# Shaping an antibody to a loop-rich site on an acetyltransferase

How can an antibody hold a surface where acidic, basic and greasy side chains lie among loops rich in polar backbone groups? That is the problem posed by this site on UDP-N-acetylbacillosamine N-acetyltransferase from Fusobacterium perfoetens. None of these binders has been made or assayed; all structures and binding effects are predictions.

Target sequence: MDHDCVIADYTHISIGAHVAGTVNIGECTWIGAGAIVCNNLSICAECMIGAGALVLRNIIDSGTYIGVPAKLKE

Starting antibody Fv: VH: EVKLVESGGGLVKLGGSLKLSCAASGFTFSDHSMSWVRQTPEKRLELVAAINADGSKTYYPDTVKGLFTISRDNAKNTLYLQMSRLKSEDTALYYCTRGFTRSNPLSTLAYWGQGTSVTVSS VL: DIVLTQSTSSLSASLGDRVTITCRASQDIHGVLSWYQQRPDGTVKLLIYYAYDLKSGVPSRFSGSGSGTDYSLTITNLEQEDIATYFCQQISSSGSSTFGGGTKLEIK

The two are predicted to dock like this:
């Protein structure tokens, strides 16, 4: 996890996850093992980022995001 | 199927008030943020109010802040928009919309109703 | 506020054509851009969200692309039912949301 990140309460950043610089993570959000969150992004509260997912966009809708690139699981 | 039915539109005088309703069905209403979007006679779209699933957070653009109030009754599956001190620029078709998220008022607008028309006259 | 500009307000094309509608943001919106279709009867549907994710039930001839400030909606194999006005919308991390001015698509 790089500098200038804001990590809210009750978050979890799993082993092997990489959170780049200037990232904001909302409360109760889980970053899965080996996932990558690119720099200058925001992830809202109550999200599950799947293992190995690649987050390239801001996430403003709570839910589960999986894949490369990470997409909302409907 | 998701269904959103707006009502309460009509003709209203300058400075008047009007309350719009949106009846929701086909989904768990209390799990979703909701919004009102208006379309002006010039066909421009504007989000004018949004509310999160439990009603604890709201959003208004500066154009209507202090004039419009969004609320919801989760027991009745109904969204409301109270409009006050209406101006001619408030003339529009008002859509009820459903978001994806529960916790934030602003969301992708996954479903839209048919709209209810509001005309503000002098 | 973030301004979204759809530089083309009206567009004519033939059945079967490929068309691209653009939306430019006044600042980086980090991929949080949606595309909506408004049919002549006023019916509005979500087509694309997060720049390129297709809404369930939307035909695959619709696609989205872009990042940063520049985004596009592409429609291939145009059909009569695609006559509509197309709007983009952004949601910023600073907590605002705005729409583009719309692009009206007509079939020759």
């Amino acid at each position: 996890m790089d500098h200038d990140c804001v990590i809210a309460d009750y978050t979890h950043i799993s082993i092997g996850a990489h959170v780049a610089g200037t990232v904001n993570i909302g409360e109760c959000t889980w970053i899965g093992a080996g996932a990558i969150v690119c720099n200058n992004l925001s992830i809202c509260a109550e999200c599950m980022i799947g293992a190995g997912a690649l987050v390239l966009r801001n996430i403003i809708d709570s839910g589960t995001y999986i894949g490369v690139p990470a997409k909302l699981k409907e | 199927e998701v269904k959103l039915v707006e009502s309460g539109g009509g003709l209203v005088k300058l400075g008047g008030s009007l309350k719009l309703s949106c009846a929701a069905s086909g989904f768990t209403f209390s799990d979703h943020s909701m919004s009102w979007v208006r379309q002006t006679p010039e066909k421009r779209l504007e989000l004018v109010a949004a509310i999160n699933a439990d009603g604890s957070k709201t959003y208004y653009p500066d154009t209507v802040k202090g004039l419009f109030t969004i609320s919801r009754d989760n027991a009745k599956n109904t969204l409301y928009l109270q409009m006050s001190r209406l101006k001619s620029e408030d003339t529009a078709l008002y859509y009820c919309t459903r978001g994806f998220t529960r916790s934030n008022p602003l969301s992708t607008l996954a479903y839209w109703g048919q709209g209810t028309s509001v005309t503000v006259s002098s | 506020d973030i301004v979204l500009t759809q530089s083309t307000s009206s567009l004519s094309a033939s059945l079967g054509d490929r068309v691209t509608i653009t939306c430019r943001a006044s600042q980086d919106i980090h991929g949080v851009l949606s595309w909506y279709q408004q049919r002549p009867d006023g019916t509005v549907k979500l087509l694309i969200y997060y720049a390129y994710d297709l809404k369930s039930g939307v035909p695959s001839r619709f696609s989205g692309s872009g990042s940063g400030t520049d985004y596009s909606l592409t429609i291939t194999n145009l059909e009569q039912e695609d006559i509509a006005t197309y709007f983009c919308q952004q949601i910023s991390s600073s907590g605002s949301s705005t729409f583009g001015g719309g692009t009206k698509l007509e079939i020759k």

Numbering runs sequentially along each chain. Antibody residues are marked heavy or light, and all others belong to the target. Each mutant is built from and compared with the working design, the best so far.

## Heavy p.Ser103Asp, light p.Tyr50Asn and light p.Asp53Asn

Would this mutant bind better or worse than the working design? Far worse, by prediction.

In the starting design, heavy Ser103 in CDR-H3 hydrogen-bonds to Ser62. In CDR-L2, light Tyr50 lies against Arg57, Ile59 and Ile60 while hydrogen-bonding to Asp61, Tyr65 and nearby backbone, and light Asp53 forms salt bridges with Arg57 and Lys71. The mutant cannot be placed reliably, so the damage cannot be apportioned.

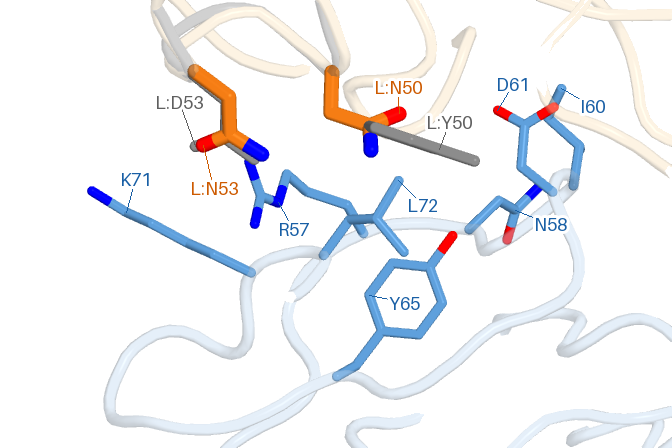
Light p.Tyr50Asn and p.Asp53Asn are overlaid on the earlier pose near Arg57, Ile60 and Lys71, with old side chains gray, new ones orange and target residues blue. These views use one predicted model apiece and draw its polar contacts as dashes; the text counts only contacts that most of the models share.

## Heavy p.Thr101Ser, heavy p.Leu106Tyr and light p.Tyr52Trp

Are these replacements expected to enhance or reduce affinity? They are expected to enhance it, and this mutant becomes the working design.

Heavy Tyr106 rests against Ile60, which leucine only grazed. Light Trp52 gives up tyrosine's hydrogen bond to Arg57 but still covers Arg57 and Pro69. Heavy Ser101 keeps threonine's hydrogen bond to the Ser62 backbone, though not to its side chain. Broader aromatic contact may help, but no replacement is isolated.

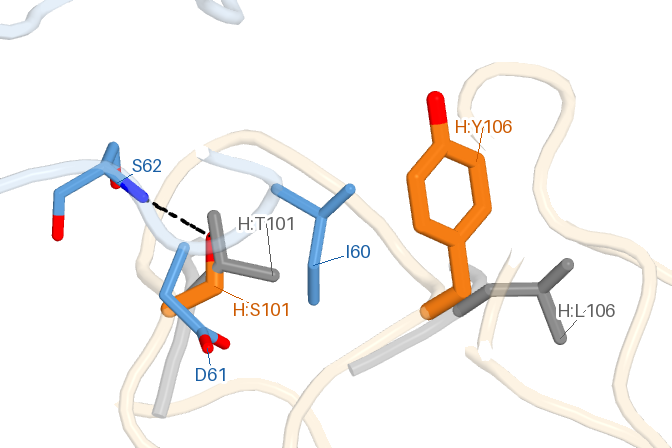
Heavy p.Thr101Ser and p.Leu106Tyr are shown with Ile60, Asp61 and Ser62.

## Light p.His30Asn and light p.Trp52Asp

Does this pair undermine what the working design does well? Yes, predicted binding falls steeply.

In CDR-L1, light Asn30 keeps the backbone pairing with Asn58 but loses histidine's hydrogen bond to the Asn40 backbone. Light Asp52 trades ring contact with Arg57 and Pro69 for salt bridges to Arg57 and Lys71. Exposed charge pairs compete with water and may be poor compensation.

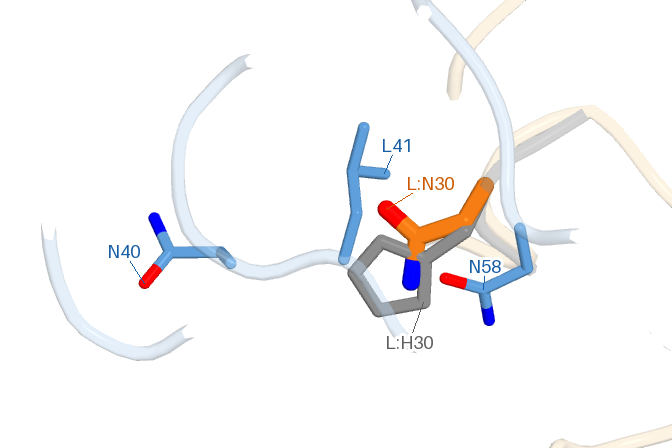
Light p.His30Asn is shown with Asn40, Leu41 and Asn58.

## Heavy p.Phe100Tyr, light p.Gly31Ala and light p.Tyr49Met

Do these replacements disrupt association with the target? No, predicted association is about the same, and the working design stays.

Heavy Tyr100 lies against Asp61 and Leu72 just as phenylalanine does. Light Ala31 makes fuller contact with Arg57, while light Met49, in the framework, loses tyrosine's hydrogen bond to Glu74 and most of its contact with Leu72 and Glu74. Gains and losses may cancel.

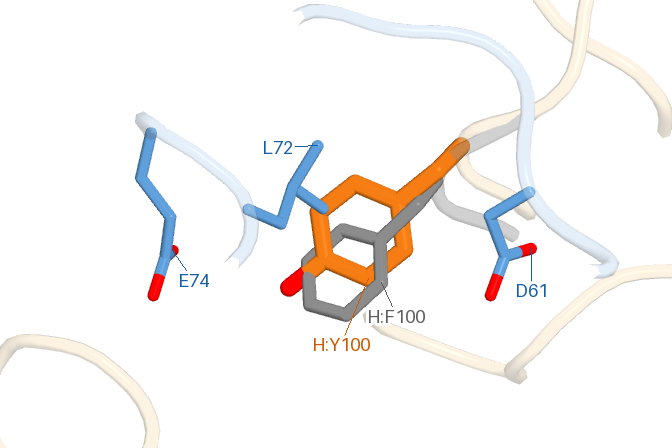
Heavy p.Phe100Tyr is shown with Asp61, Leu72 and Glu74.

## Heavy p.Phe100Leu and heavy p.Ser107Asp

Would this pair be expected to raise or lower binding? Lower it, and by a wide margin.

No dependable complex emerges. The pair removes the ring beside Asp61 and Leu72 and turns heavy Ser107, a hydrogen-bond partner of Asp61, into another acid. Repulsion between carboxylates is a plausible contributor.

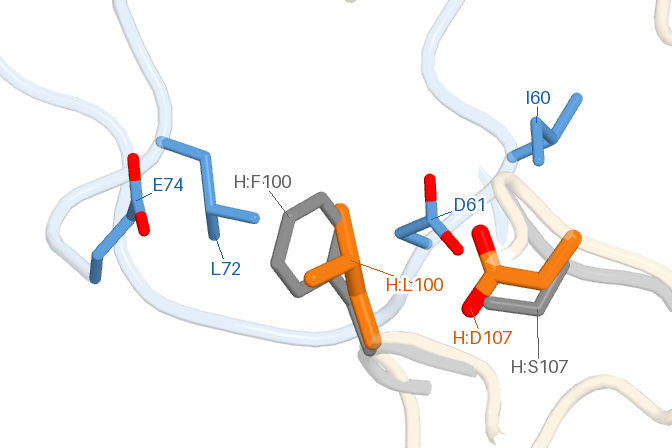
Heavy p.Phe100Leu and p.Ser107Asp are overlaid on the earlier pose near Asp61 and Leu72.

## Heavy p.Ser103Gly, light p.Gly31Thr and light p.Tyr50Phe

Would this mutant bind better or worse than the working design? It is predicted to bind much worse.

Its placement is uncertain. Light Phe50 retains a ring but lacks the hydroxyl for hydrogen bonding around Asp61 and Tyr65. That may matter, but heavy Gly103 also removes a side chain touching Glu46, and light Thr31 adds bulk beside Arg57.

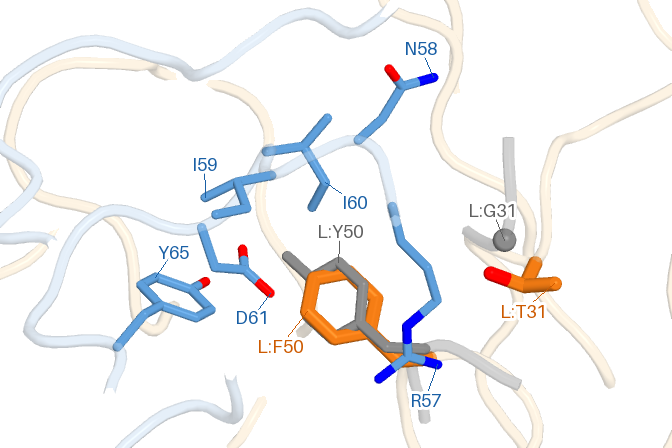
Light p.Tyr50Phe and p.Gly31Thr are shown with Arg57, Asp61 and Tyr65.

## Heavy p.Tyr106Trp, light p.Tyr50Arg and light p.Asp53Asn

Is this combination expected to enhance or reduce affinity? It is expected to reduce it greatly.

The model finds no trustworthy arrangement. Light Arg50 would bring positive charge toward Arg57 just as light Asn53 removes Arg57's salt-bridge partner, a likely mismatch. The effect of the larger heavy Trp106 beside Ile60 is unknown.

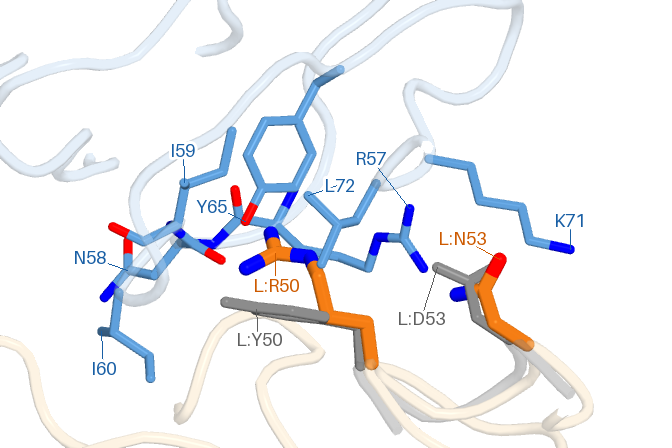
Light p.Tyr50Arg and p.Asp53Asn are overlaid on the earlier pose near Arg57, Tyr65 and Lys71.

## Heavy p.Ser101Gly and heavy p.Arg102Asn

Does this pair undermine what the working design does well? No, it builds on it: predicted binding improves, and this mutant becomes the working design.

Heavy Gly101 gives up serine's close contacts with Asp61 and Ser62. However, heavy Asn102 adds a side-chain hydrogen bond to Ser62 while keeping arginine's backbone one, and the heavy Ser103 backbone also engages Ser62. Glycine's flexibility may help the loop settle, though the two effects cannot be separated.

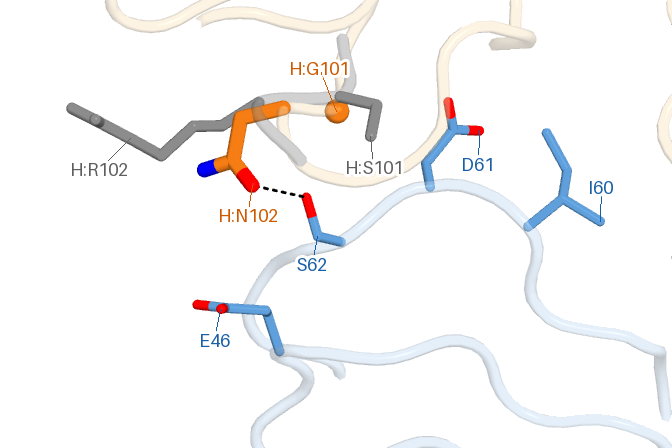
Heavy p.Ser101Gly and p.Arg102Asn are shown with Asp61 and Ser62.

## Heavy p.Gly101Asn, light p.Ile91Arg and light p.Ser92Gly

Do these replacements disrupt association with the target? Yes, severely, according to the prediction.

In CDR-L3, light Arg91 exchanges nonpolar contact with Ile60 for a hydrogen bond to its backbone and a salt bridge to Asp61, and light Gly92 loses a faint Ile60 contact. The antibody shifts: heavy Asn101 meets Lys73, and heavy Asn102 releases Ser62. The new contacts apparently cost more than they supply.

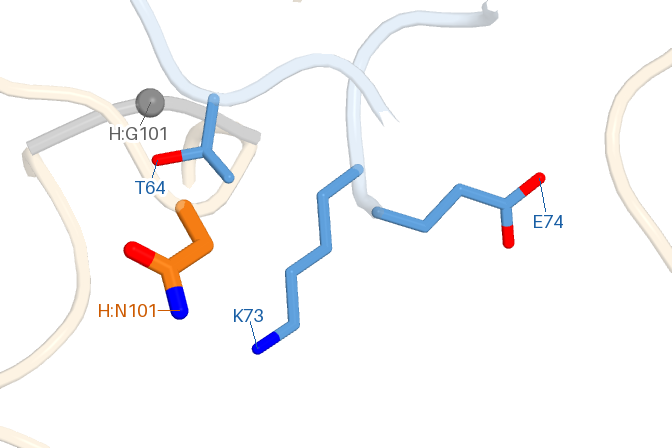
Heavy p.Gly101Asn is shown near Lys73 and Glu74, with the old binder overlaid on the new pose.

## Light p.Val32Leu and light p.Ser92Val

Would this pair be expected to raise or lower binding? Lower it sharply, most likely.

Light Leu32 keeps valine's contact with Asn58 and also reaches Ile60, while light Val92 loses serine's glancing contact with Ile60. These modest changes do not explain so large a drop.

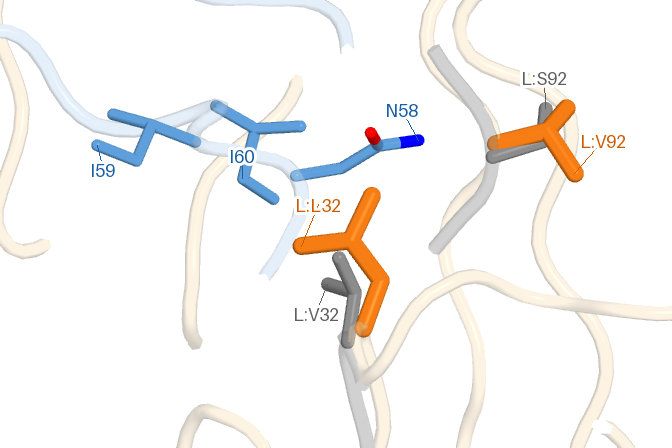
Light p.Val32Leu and p.Ser92Val are shown with Asn58, Ile59 and Ile60.

## Heavy p.Phe100Leu, heavy p.Thr108Ala and light p.Tyr49Thr

Would this mutant bind better or worse than the working design? Far worse, the model predicts.

Heavy Leu100 only brushes Asp61, whereas phenylalanine also reaches Leu72 and Glu74. Light Thr49 lets go of Leu72 and Glu74 too, and heavy Ala108 loses threonine's hydrogen bonding to Asp61. The smaller side chains seem to leave this flank unsupported.

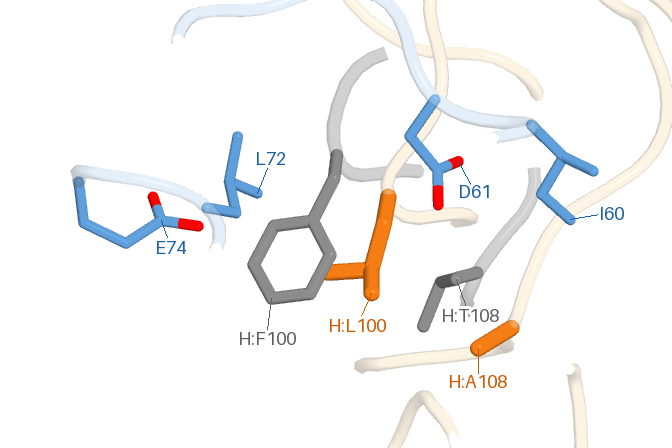
Heavy p.Phe100Leu and p.Thr108Ala are shown with Asp61, Leu72 and Glu74.

## Heavy p.Ser103Phe and light p.Asp53Tyr

Are these replacements expected to enhance or reduce affinity? A large reduction is expected.

Heavy Phe103 lies against Ala45 and Glu46 but loses serine's hydrogen bond to the Ala45 backbone. Light Tyr53 contacts Pro69, Lys71 and the Ala70 backbone at the expense of the Arg57 salt bridge. Extra ring surface seems a poor substitute for these polar interactions.

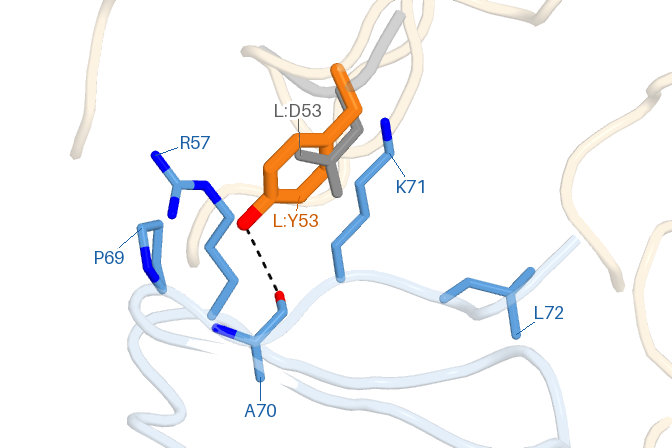
Light p.Asp53Tyr is shown with Arg57, Pro69, Ala70 and Lys71.

## Heavy p.Phe100Glu and heavy p.Tyr106Ser

Does this pair undermine what the working design does well? Yes, predicted binding is much weaker.

Heavy Glu100 loses the ring's contact with Leu72 and Glu74 and places an acid against Asp61, probably an unfavorable pairing. Heavy Ser106 only skims Ile60, as tyrosine does in the current working design.

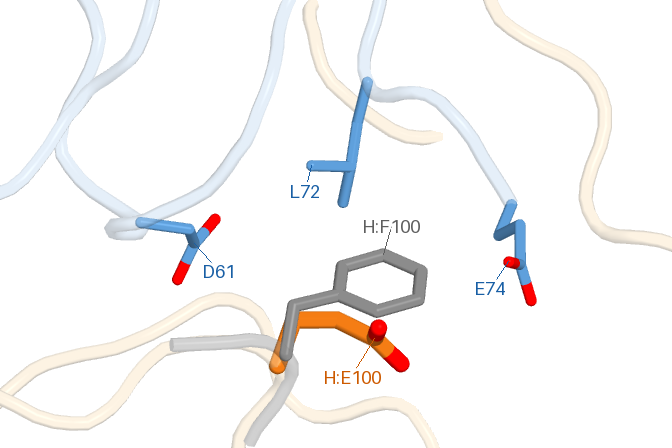
Heavy p.Phe100Glu is shown with Asp61, Leu72 and Glu74.

## Light p.Gly31Pro, light p.Tyr50Pro and light p.Leu54Ile

Do these replacements disrupt association with the target? Yes, the predicted disruption is severe.

No credible binding geometry is found. Light Gly31 and light Leu54 make only marginal contacts, near Arg57 and Lys71 respectively, but light Tyr50 makes extensive ones. Proline removes its ring and hydroxyl, and prolines may also distort both loops.

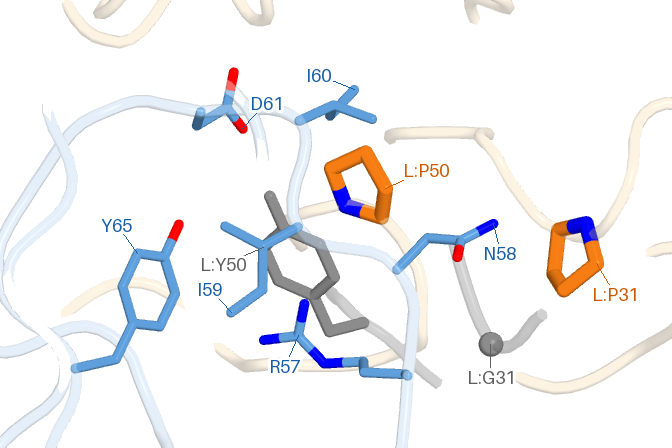
Light p.Tyr50Pro and p.Gly31Pro are shown with Arg57, Ile60, Asp61 and Tyr65.

## Heavy p.Gly101Ser, light p.His30Asn and light p.Trp52Asp

Would this combination be expected to raise or lower binding? Most likely lower it, and greatly.

Light Asn30 again loses the Asn40 hydrogen bond, and light Asp52 swaps ring contact for a salt bridge to Arg57. Heavy Ser101 adds no firm contact, while heavy Asn102 and heavy Ser103 lose their backbone hydrogen bonds to Ser62. The light-chain pair has already fared badly, so serine cannot be singled out.

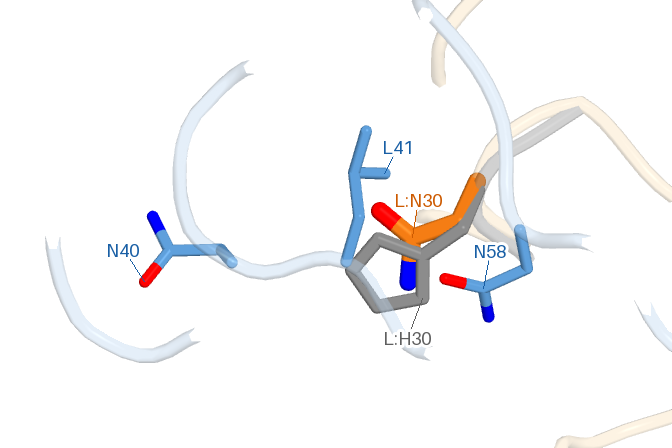
Light p.His30Asn is shown beside Asn40, Leu41 and Asn58.

## Heavy p.Thr108Ile, light p.Trp52Asp and light p.Lys55Gln

Would this mutant bind better or worse than the working design? Worse, by prediction.

Heavy Ile108 gains contact with Ile60 but lacks threonine's hydroxyl for Asp61. Light Gln55 loses a slight contact with Glu74, and heavy Asn102 releases Ser62. Light Asp52 pairs with Arg57 and Lys71, yet it accompanies a decline even with light His30 intact, suggesting that the ring serves better.

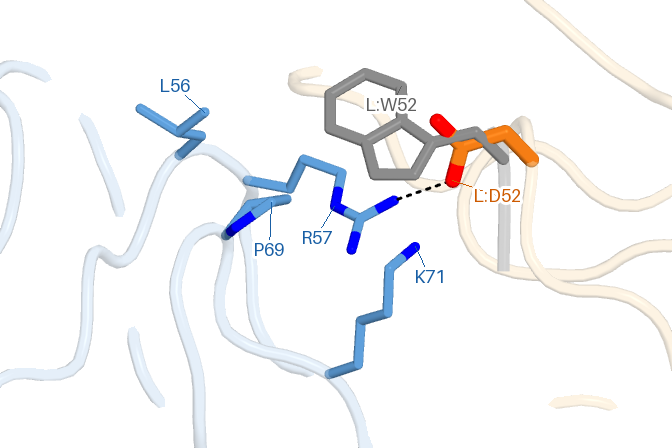
Light p.Trp52Asp is shown with Arg57, Pro69 and Lys71.

## Heavy p.Asn104Leu and heavy p.Ser107Tyr

Is this pair expected to enhance or reduce affinity? It is expected to reduce it drastically.

The mutant has no well-defined position on the target. Heavy Asn104 normally hydrogen-bonds to the Ile60 backbone, and heavy Ser107 to Asp61. Leucine's side chain cannot hydrogen-bond, and tyrosine may be too large for serine's place.

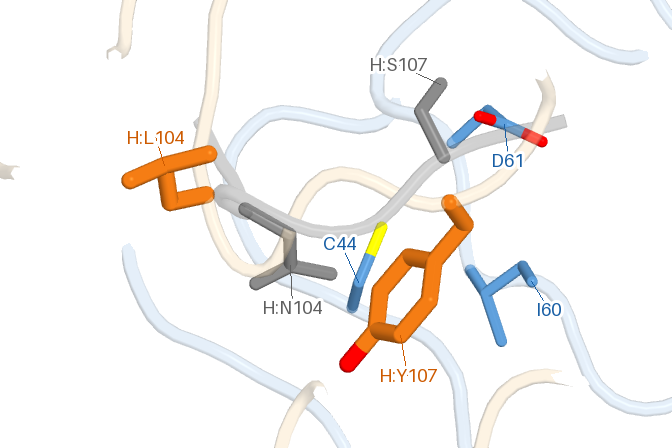
Heavy p.Ser107Tyr and p.Asn104Leu are shown with Cys44, Ile60 and Asp61.

## What this target asks of a binder

The best design carries heavy p.Thr101Gly, p.Arg102Asn and p.Leu106Tyr with light p.Tyr52Trp. It is predicted to bind far better than the starting antibody, through a confidently modelled interface.

Final sequence: VH: EVKLVESGGGLVKLGGSLKLSCAASGFTFSDHSMSWVRQTPEKRLELVAAINADGSKTYYPDTVKGLFTISRDNAKNTLYLQMSRLKSEDTALYYCTRGFGNSNPYSTLAYWGQGTSVTVSS VL: DIVLTQSTSSLSASLGDRVTITCRASQDIHGVLSWYQQRPDGTVKLLIYYAWDLKSGVPSRFSGSGSGTDYSLTITNLEQEDIATYFCQQISSSGSSTFGGGTKLEIK

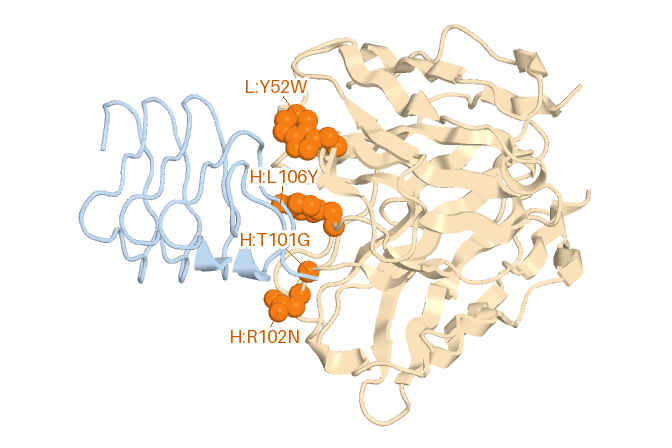
The final complex shows the target in pale blue, the binder in pale orange and side chains that differ from the start as orange spheres.

Because replacements come in groups, preferences at single positions are inferences. Around Ile60, Asp61 and Ser62, the predictions favor a compact, neutral, hydrogen-bonding CDR-H3: heavy Gly101 followed by heavy Asn102, Ser103, Asn104, Ser107 and Thr108.

They also favor rings at heavy 100, against Asp61 and Leu72, and at light 52, over Arg57 and Pro69. Light Tyr50 appears central, supplying both ring and hydroxyl; every mutant that replaces it loses a reliable pose. Light Asp53 suits Arg57, light His30 engages Asn40 and Asn58, light Ile91 gives Ile60 a nonpolar neighbor, and light Tyr49 holds Leu72 and Glu74, although one mutant tolerates methionine there.

The predictions disfavor acids near Asp61, bulky substitutes for the small polar residues of CDR-H3, and trading established ring or nonpolar contacts for new salt bridges.